User: The target is an NTP pyrophosphatase from Alphaproteobacteria: MTRFPPKMSHLENEAHNGIEALQQLAHETAKNAGWYTDPATGEKVERNFGEVVALMHSELSEALEADRKGSKDDKLHWRDGREVEFADCILRILDTAAALNLDVAGALIEKNRYNRQRADHKLQNRVAEGGKKY

The starting nanobody, numbered sequentially along its chain, is: QVQLVESGGGLVQAGGSLRLSCAASGRLEDIYLVGWFRQAPGKERDIVAAINRFGGPTYYADSVKGRFTISRDNAKNTVYLQMNSLKPEDTAVYYCNAILSKWGPGPDYRSWGQGTQVTVSS

Predicted starting complex, target first:
Amino acid sequence: MTRFPPKMSHLENEAHNGIEALQQLAHETAKNAGWYTDPATGEKVERNFGEVVALMHSELSEALEADRKGSKDDKLHWRDGREVEFADCILRILDTAAALNLDVAGALIEKNRYNRQRADHKLQNRVAEGGKKY
Amino acid sequence: QVQLVESGGGLVQAGGSLRLSCAASGRLEDIYLVGWFRQAPGKERDIVAAINRFGGPTYYADSVKGRFTISRDNAKNTVYLQMNSLKPEDTAVYYCNAILSKWGPGPDYRSWGQGTQVTVSS
């Protein structure tokens, strides 16, 4: 018998599982590409956190440039460049989360719940304060 | 295949300034990310600052924020690290690093300079 945390809705559970699967895929891809192995020694290496965050920022800078130029991706030429750069950023985040054992999938669900509850609370307060609204 | 040559290191008194240069053998616009790292004796090499190919600084370590500024000059294919208000704890070998593509099979996608010594005396 496990703890009884607040249960996820079906959609939240699907989203959580999908993000965790993508995290595993992204991290395996990065490991297979040699990002976590010293090429001279073959030993496992940790990545510098500041560097990986700088690379995430660089992906967002690429997205901004793609928007300015209205460009498609250089490799996936059928895709909007912004789509690919956002995807590259997300893949870097999830790879890093796997390497550092960070529960980003859980955090996304909890933060989205928090944001929904804040939005609902503000709407109820407006209706009560301003009288009849839609 | 990009060669990086650092210069500008030296001995300076605490409170002084130095400007490091990292000259690249290729166009800076073709380098995905350039970073400055430093390694103090007995410590691991750690990132200090980074700048992307569009000229935006993307990272500063908390220990150098407000004192160090990374910048680039595309005409000279050179990235700079302006270091002001230097402290003895800034003493280290400073390395320039280039990441040559967004994705790739490991270390062939990055290039390191030989390093330049910075020594800050009290």

Expert: All structures and binding effects here are predictions, and none is a measurement.

User: Were the binder to carry lysine in place of Phe54, arginine in place of Lys102 and asparagine in place of Trp103, how would it fare?

Expert: Likely worse than the start, which stays the running best. Originally, Phe54 rests against the target's Ser61, Glu62 and Glu65, Lys102 forms salt bridges with its Glu59, Glu85 and Asp88, and Trp103 lies against its Arg92. Removing two aromatic rings may cost packing, but the variant cannot be placed reliably.

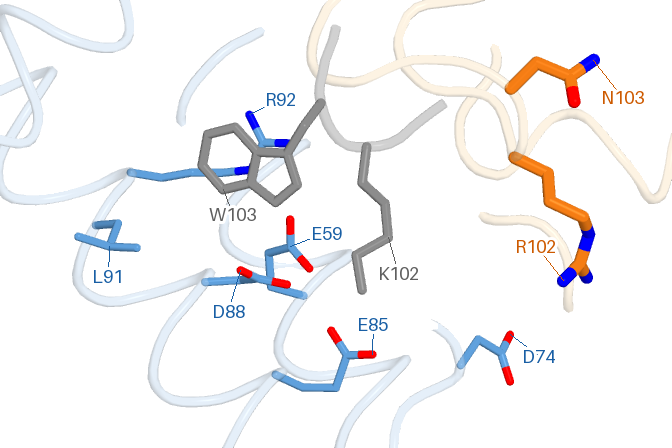
Arginine in place of Lys102 and asparagine in place of Trp103, overlaid on the earlier pose, with old side chains gray, new ones orange and target residues, including Glu85 and Arg92, blue. Here and below, any dashes link polar atoms that lie close in one sampled model; some don't hold up in repeat predictions, and the text doesn't count them.

User: Do phenylalanine in place of Tyr59, isoleucine in place of Lys102 and aspartate in place of Pro107 reduce affinity?

Expert: Yes, predicted affinity falls. Tyr59 covers target Gly50 and Ala54, while Pro107 has no stable contact. The new arrangement is uncertain, but isoleucine cannot supply the charge that pairs Lys102 with the target's acids.

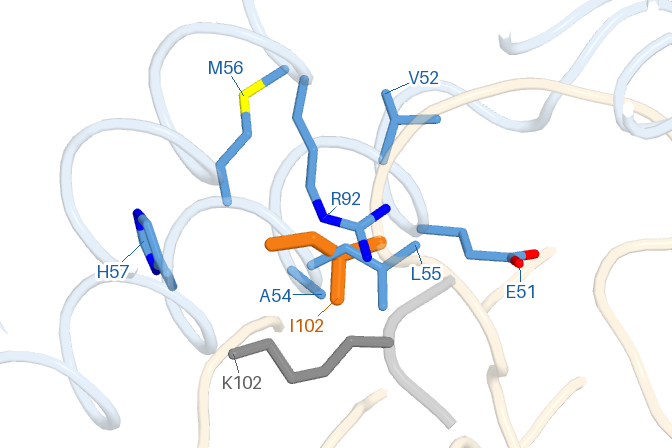
Isoleucine in place of Lys102, overlaid on the earlier pose with target Leu55, Met56 and Arg92.

User: Real talk, are tyrosine in place of Leu33, tryptophan in place of Gly106 and lysine in place of Arg110 bad news?

Expert: Yes, modelled binding suffers. Leu33 sits against target Ala54 and Leu55, Arg110 pairs with target Glu51, and Gly106 has no lasting partner. The bulky rings may fit poorly, though no dependable pose shows this.

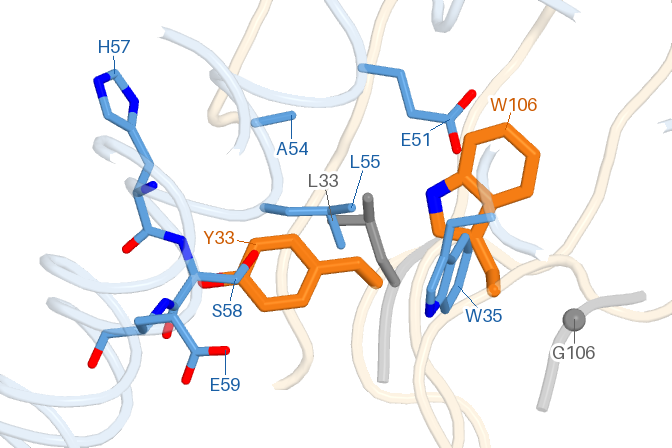
Tyrosine in place of Leu33 and tryptophan in place of Gly106, overlaid on the earlier pose with target Trp35, Ala54 and Leu55.

User: I'm considering ordering aspartate in place of Tyr32, arginine in place of Asn52 and histidine in place of Lys102. Better or worse?

Expert: Worse; expected binding drops. Tyr32 lies across target Leu55, Ser58 and Glu62 and hydrogen-bonds to Glu59, while Asn52 bonds to target Ser61. The new contacts are unclear, but adding an acid and removing lysine's dependable charge plausibly suits this acidic surface badly.

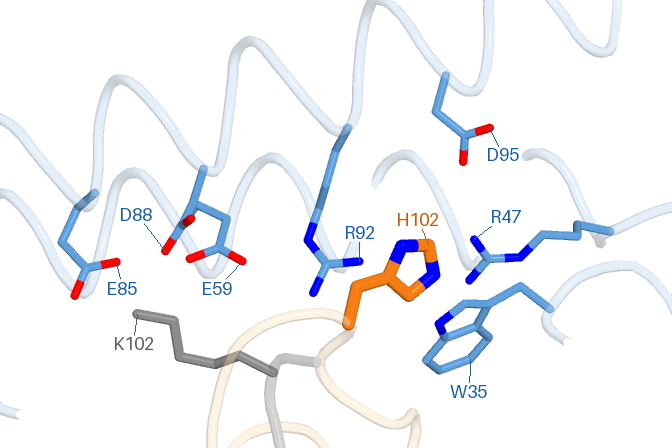
Histidine in place of Lys102, overlaid on the earlier pose with target Glu59, Glu85 and Asp88.

User: What are phenylalanine in place of Tyr32, proline in place of Ile99 and aspartate in place of Gly104 likely to do to binding?

Expert: Likely diminish it. In CDR3, Ile99 contacts target Glu51 and Leu55, and Gly104 grazes target Ala33 and Trp35. Proline could distort that loop, but with three swaps and no trustworthy pose, none can be blamed alone.

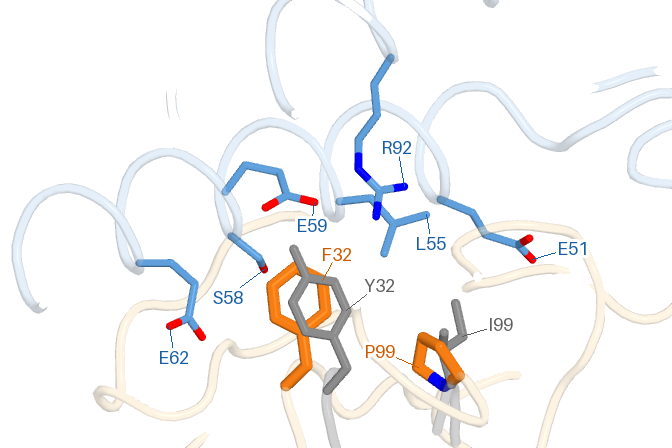
Phenylalanine in place of Tyr32 and proline in place of Ile99, with target Glu51, Leu55 and Glu59.

User: With just proline in place of Thr58, how would the binder fare?

Expert: Likely better, and this becomes the running best. Thr58, in CDR2, touches target His57 and makes a backbone hydrogen bond to it; proline keeps no steady contact, so local contacts don't explain the gain. Elsewhere, Tyr32 gains a hydrogen bond to target Ser58, and Asn52 and Pro105 settle against target Ser61 and Trp35, respectively, while binder Ile47 and Ile99 lose some packing. Proline may subtly reseat the binder.

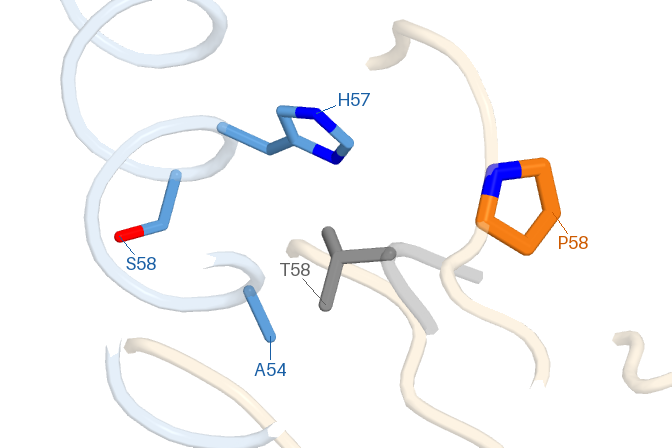
Proline in place of Thr58, with target Ala54, His57 and Ser58.

User: Do asparagine in place of Tyr59, histidine in place of Lys102 and phenylalanine in place of Trp103 reduce affinity?

Expert: Yes, predicted affinity drops sharply. Trp103 only brushes the target in the running best, so losing Tyr59's packing or Lys102's salt bridges seems a likelier cause. The variant has no reliable placement to confirm that.

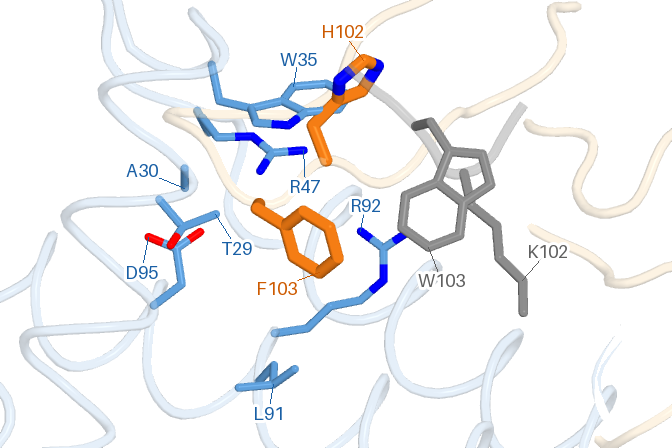
Phenylalanine in place of Trp103 and histidine in place of Lys102, overlaid on the earlier pose with target Trp35, Leu91 and Arg92.

User: Are proline in place of Tyr32, isoleucine in place of Asn52 and leucine in place of Gly55 bad news?

Expert: Yes, computed binding suffers greatly. Proline removes CDR1's broad aromatic contact, isoleucine's side chain cannot hydrogen-bond to target Ser61, and leucine adds bulk where Gly55 skims that serine. Any could matter, as the new pose is unresolved.

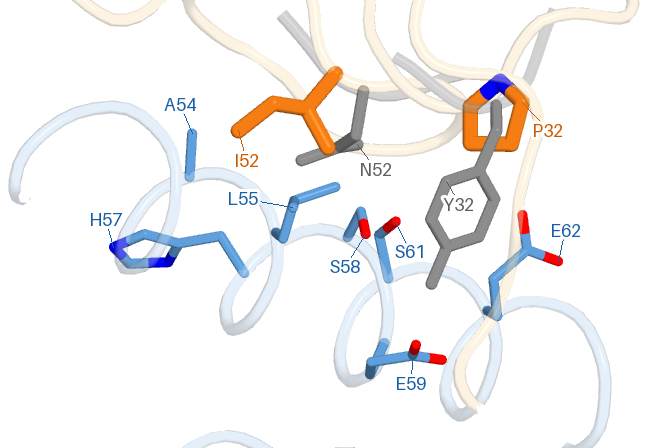
Isoleucine in place of Asn52 and proline in place of Tyr32, with target Ser58, Ser61 and Glu62.

User: If I order phenylalanine in place of Leu33, tyrosine in place of Lys102 and valine in place of Tyr109, is binding better or worse?

Expert: Far worse, by prediction. No convincing pose emerges, but tyrosine cannot reproduce Lys102's salt bridges, phenylalanine may crowd target Ala54 and Leu55, and valine offers less surface where Tyr109 meets target Trp35.

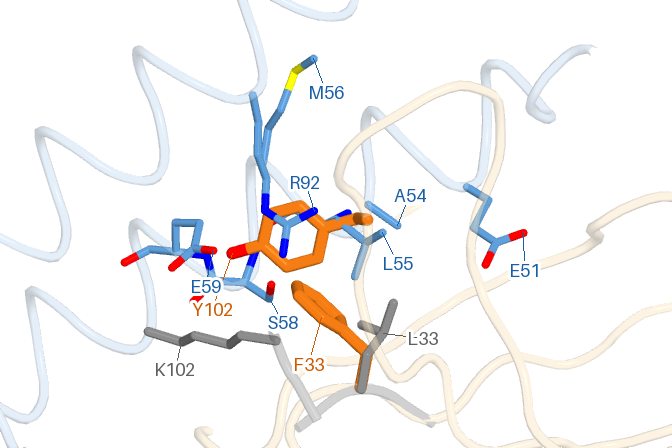
Tyrosine in place of Lys102 and phenylalanine in place of Leu33, overlaid on the earlier pose with target Ala54, Leu55 and Glu59.

User: What are glutamate in place of Asn52, leucine in place of Pro57 and arginine in place of Tyr59 likely to do?

Expert: Likely weaken binding a great deal. Asn52 nestles against target Ser58 and Ser61, Pro57 grazes target His57, and Tyr59 covers target Gly50 and Ala54. Long charged side chains may suit this mostly uncharged patch poorly, though their placement is uncertain.

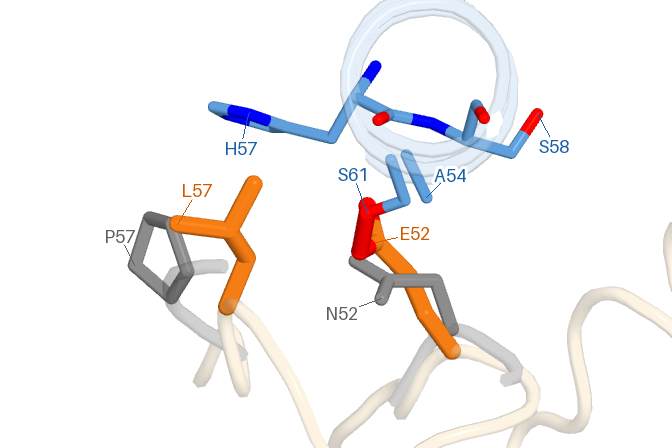
Glutamate in place of Asn52 and leucine in place of Pro57, with target His57, Ser58 and Ser61.

User: Were it to carry serine in place of Phe54, tyrosine in place of Gly104 and tryptophan in place of Tyr109, how would it fare?

Expert: Likely on par with the running best, so these swaps aren't kept. Ser54 retains contact with target Glu62 but loses Glu65 and a backbone hydrogen bond to Arg68. Trp109 reaches beyond target Trp35 to Pro39 and Glu51, while Tyr104, like glycine, hardly engages. Gains and losses may cancel.

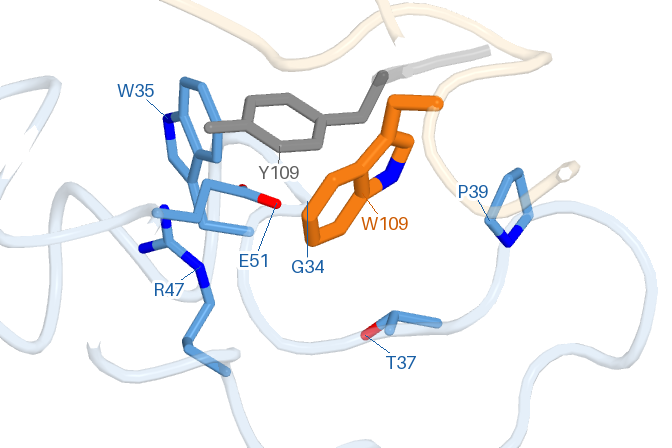
Tryptophan in place of Tyr109, with the old binder overlaid on the new pose beside target Trp35, Pro39 and Glu51.

User: Do phenylalanine in place of Tyr32, histidine in place of Asn97 and proline in place of Asp108 reduce affinity?

Expert: No, they raise predicted affinity, and all three carry forward. Phe32 trades tyrosine's hydrogen bonds for packing against target Glu59. Two previously unengaged CDR3 positions join in: His97 hydrogen-bonds to target Glu51, and Pro108 rests on target Trp35. The step succeeds despite Lys102 losing its bridges to target Glu59 and Asp88, but it isolates no single swap.

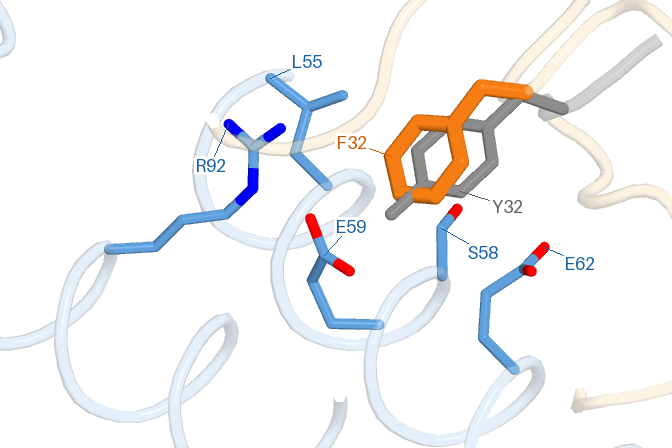
Phenylalanine in place of Tyr32, with target Leu55, Ser58, Glu59 and Glu62.

User: Real talk, are leucine in place of Phe54, aspartate in place of Gly56 and threonine in place of Pro58 bad news?

Expert: No, good news: modelled binding rises, making this the running best. Leu54 fits against target Ser61, Glu62 and Glu65, though the backbone bond to Arg68 goes. Asp56 hydrogen-bonds to target Ser61, which glycine only skims, and the restored Thr58 meets target Ala54 and His57. CDR2 may fit the helix better overall, and this combination does well without Pro58.

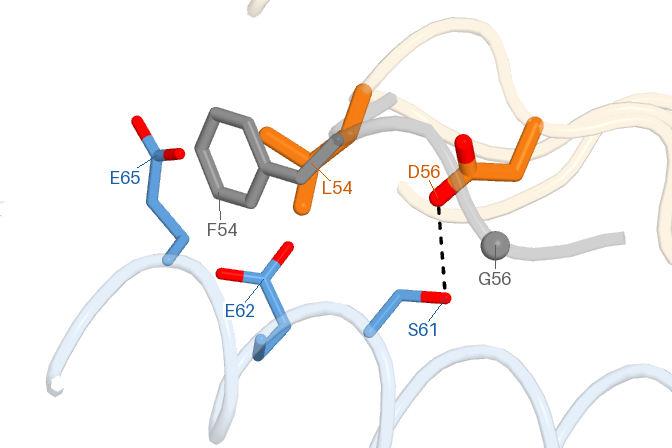
Leucine in place of Phe54 and aspartate in place of Gly56, with target Ser61, Glu62 and Glu65.

User: I'm deciding whether to order tyrosine in place of Phe32 alone. Better or worse?

Expert: Worse; predicted binding drops, so Phe32 stays. Tyrosine adds hydrogen bonds to target Ser58 and Glu59, and Lys102 regains bridges to target Glu59 and Asp88 while losing contact with Glu62. Extra polar contacts need not help: burying the hydroxyl may cost more in lost hydration than they repay.

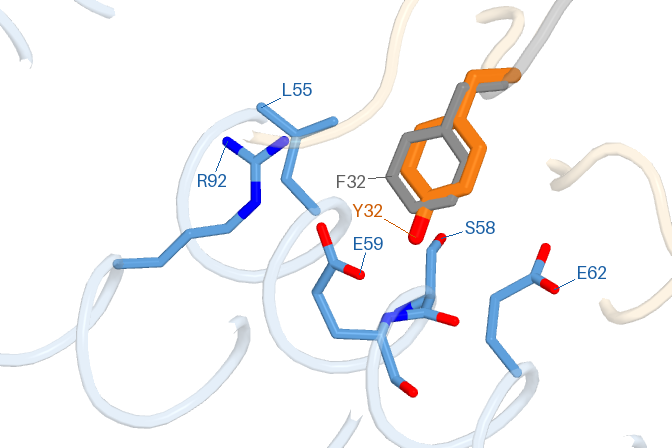
Tyrosine in place of Phe32, with target Leu55, Ser58, Glu59 and Glu62.

User: What are tyrosine in place of Phe32, glutamine in place of Asn52 and alanine in place of Ile99 likely to do?

Expert: Likely diminish binding severely, leaving no credible pose. Beyond the unfavorable tyrosine, glutamine may be too long for Asn52's bond to target Ser61, and alanine probably cannot fill Ile99's space against target Trp35, Glu51 and Leu55.

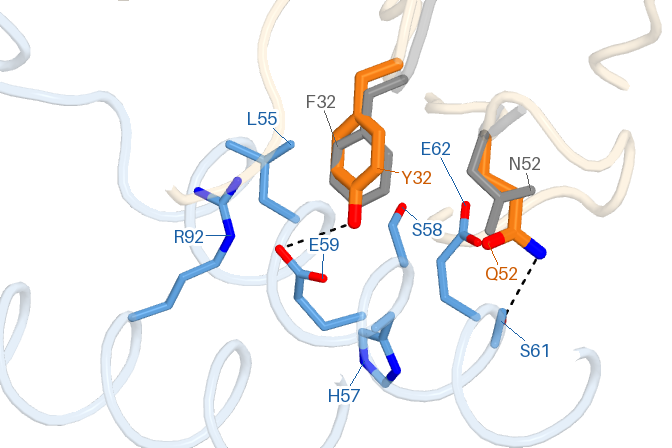
Tyrosine in place of Phe32 and glutamine in place of Asn52, with target Ser58, Glu59 and Ser61.

User: How would threonine in place of Phe32, glutamine in place of Gly106 and tyrosine in place of Pro108 fare?

Expert: Likely far worse than the running best. Thr32 scarcely reaches target Leu55 and Ser58, and Trp103 loses its backbone bond to target Glu59. Gln106 stays peripheral, while Tyr108 keeps proline's contacts and adds a backbone bond to target Ala33. Losing Phe32's broad packing is a plausible cause, though not isolated.

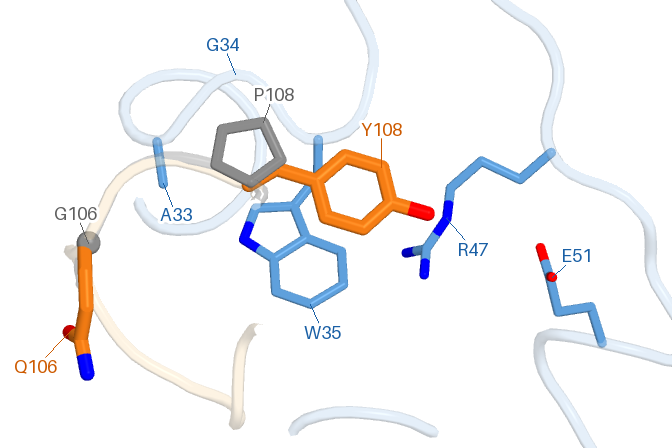
Tyrosine in place of Pro108 and glutamine in place of Gly106, with target Ala33, Gly34 and Trp35.

User: Do asparagine in place of Leu54, serine in place of Thr58 and arginine in place of His97 reduce affinity?

Expert: Yes, computed affinity falls steeply. Asn54 replaces leucine's packing with hydrogen bonds to target Ser61 and Glu62, Ser58 trades packing against target His57 for a backbone bond, and Arg97 turns the hydrogen bond to target Glu51 into a salt bridge. These polar links may not repay the lost packing.

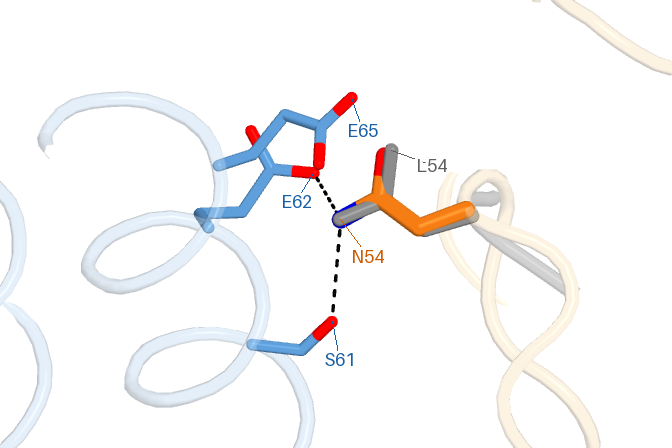
Asparagine in place of Leu54, with target Ser61, Glu62 and Glu65.

User: Which design is best overall?

Expert: The one from step 13: QVQLVESGGGLVQAGGSLRLSCAASGRLEDIFLVGWFRQAPGKERDIVAAINRLGDPTYYADSVKGRFTISRDNAKNTVYLQMNSLKPEDTAVYYCHAILSKWGPGPPYRSWGQGTQVTVSS

It has a confidently modelled interface and is predicted to bind far better than the start, differing by Phe32, Leu54, Asp56, His97 and Pro108.

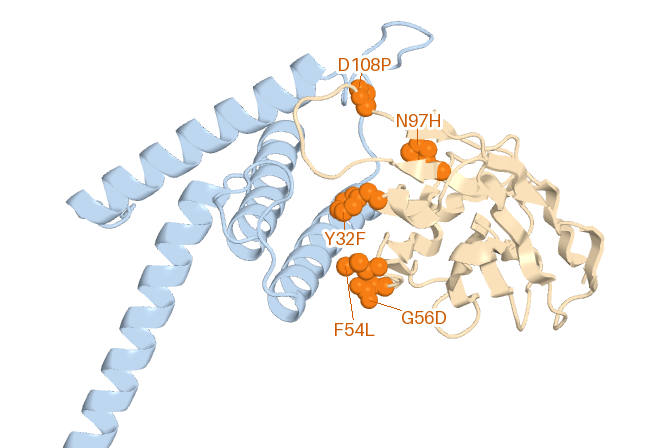
The final complex, with the target pale blue, the binder pale orange and side chains that differ from the start as orange spheres.

User: What does this target want from a binder?

Expert: The predictions favor close nonpolar packing along the target helix from Gly50 to Glu65, despite its acidity. Binder Phe32, Leu33, Leu54, Tyr59 and Ile99 supply it, helped by framework Phe37 and Ile47. The clearest preference is phenylalanine over tyrosine at 32. Binder Pro108 and Arg110 cover target Trp35, and the large Trp103 ring lies against target Ala26, Ala30, Leu91 and Arg92.

Around that packing, they favor compact polar partners, Asn52 and Asp56 for target Ser61 and His97 for target Glu51, plus positive charges, Arg53 for target Glu62 and Lys102 for target Glu85.

They disfavor replacing binder Lys102, Asn52 or Ile99, enlarging Leu33, or removing the ring at 32, although that evidence comes from combined swaps. They also argue against giving up snug packing merely to add hydrogen bonds or salt bridges.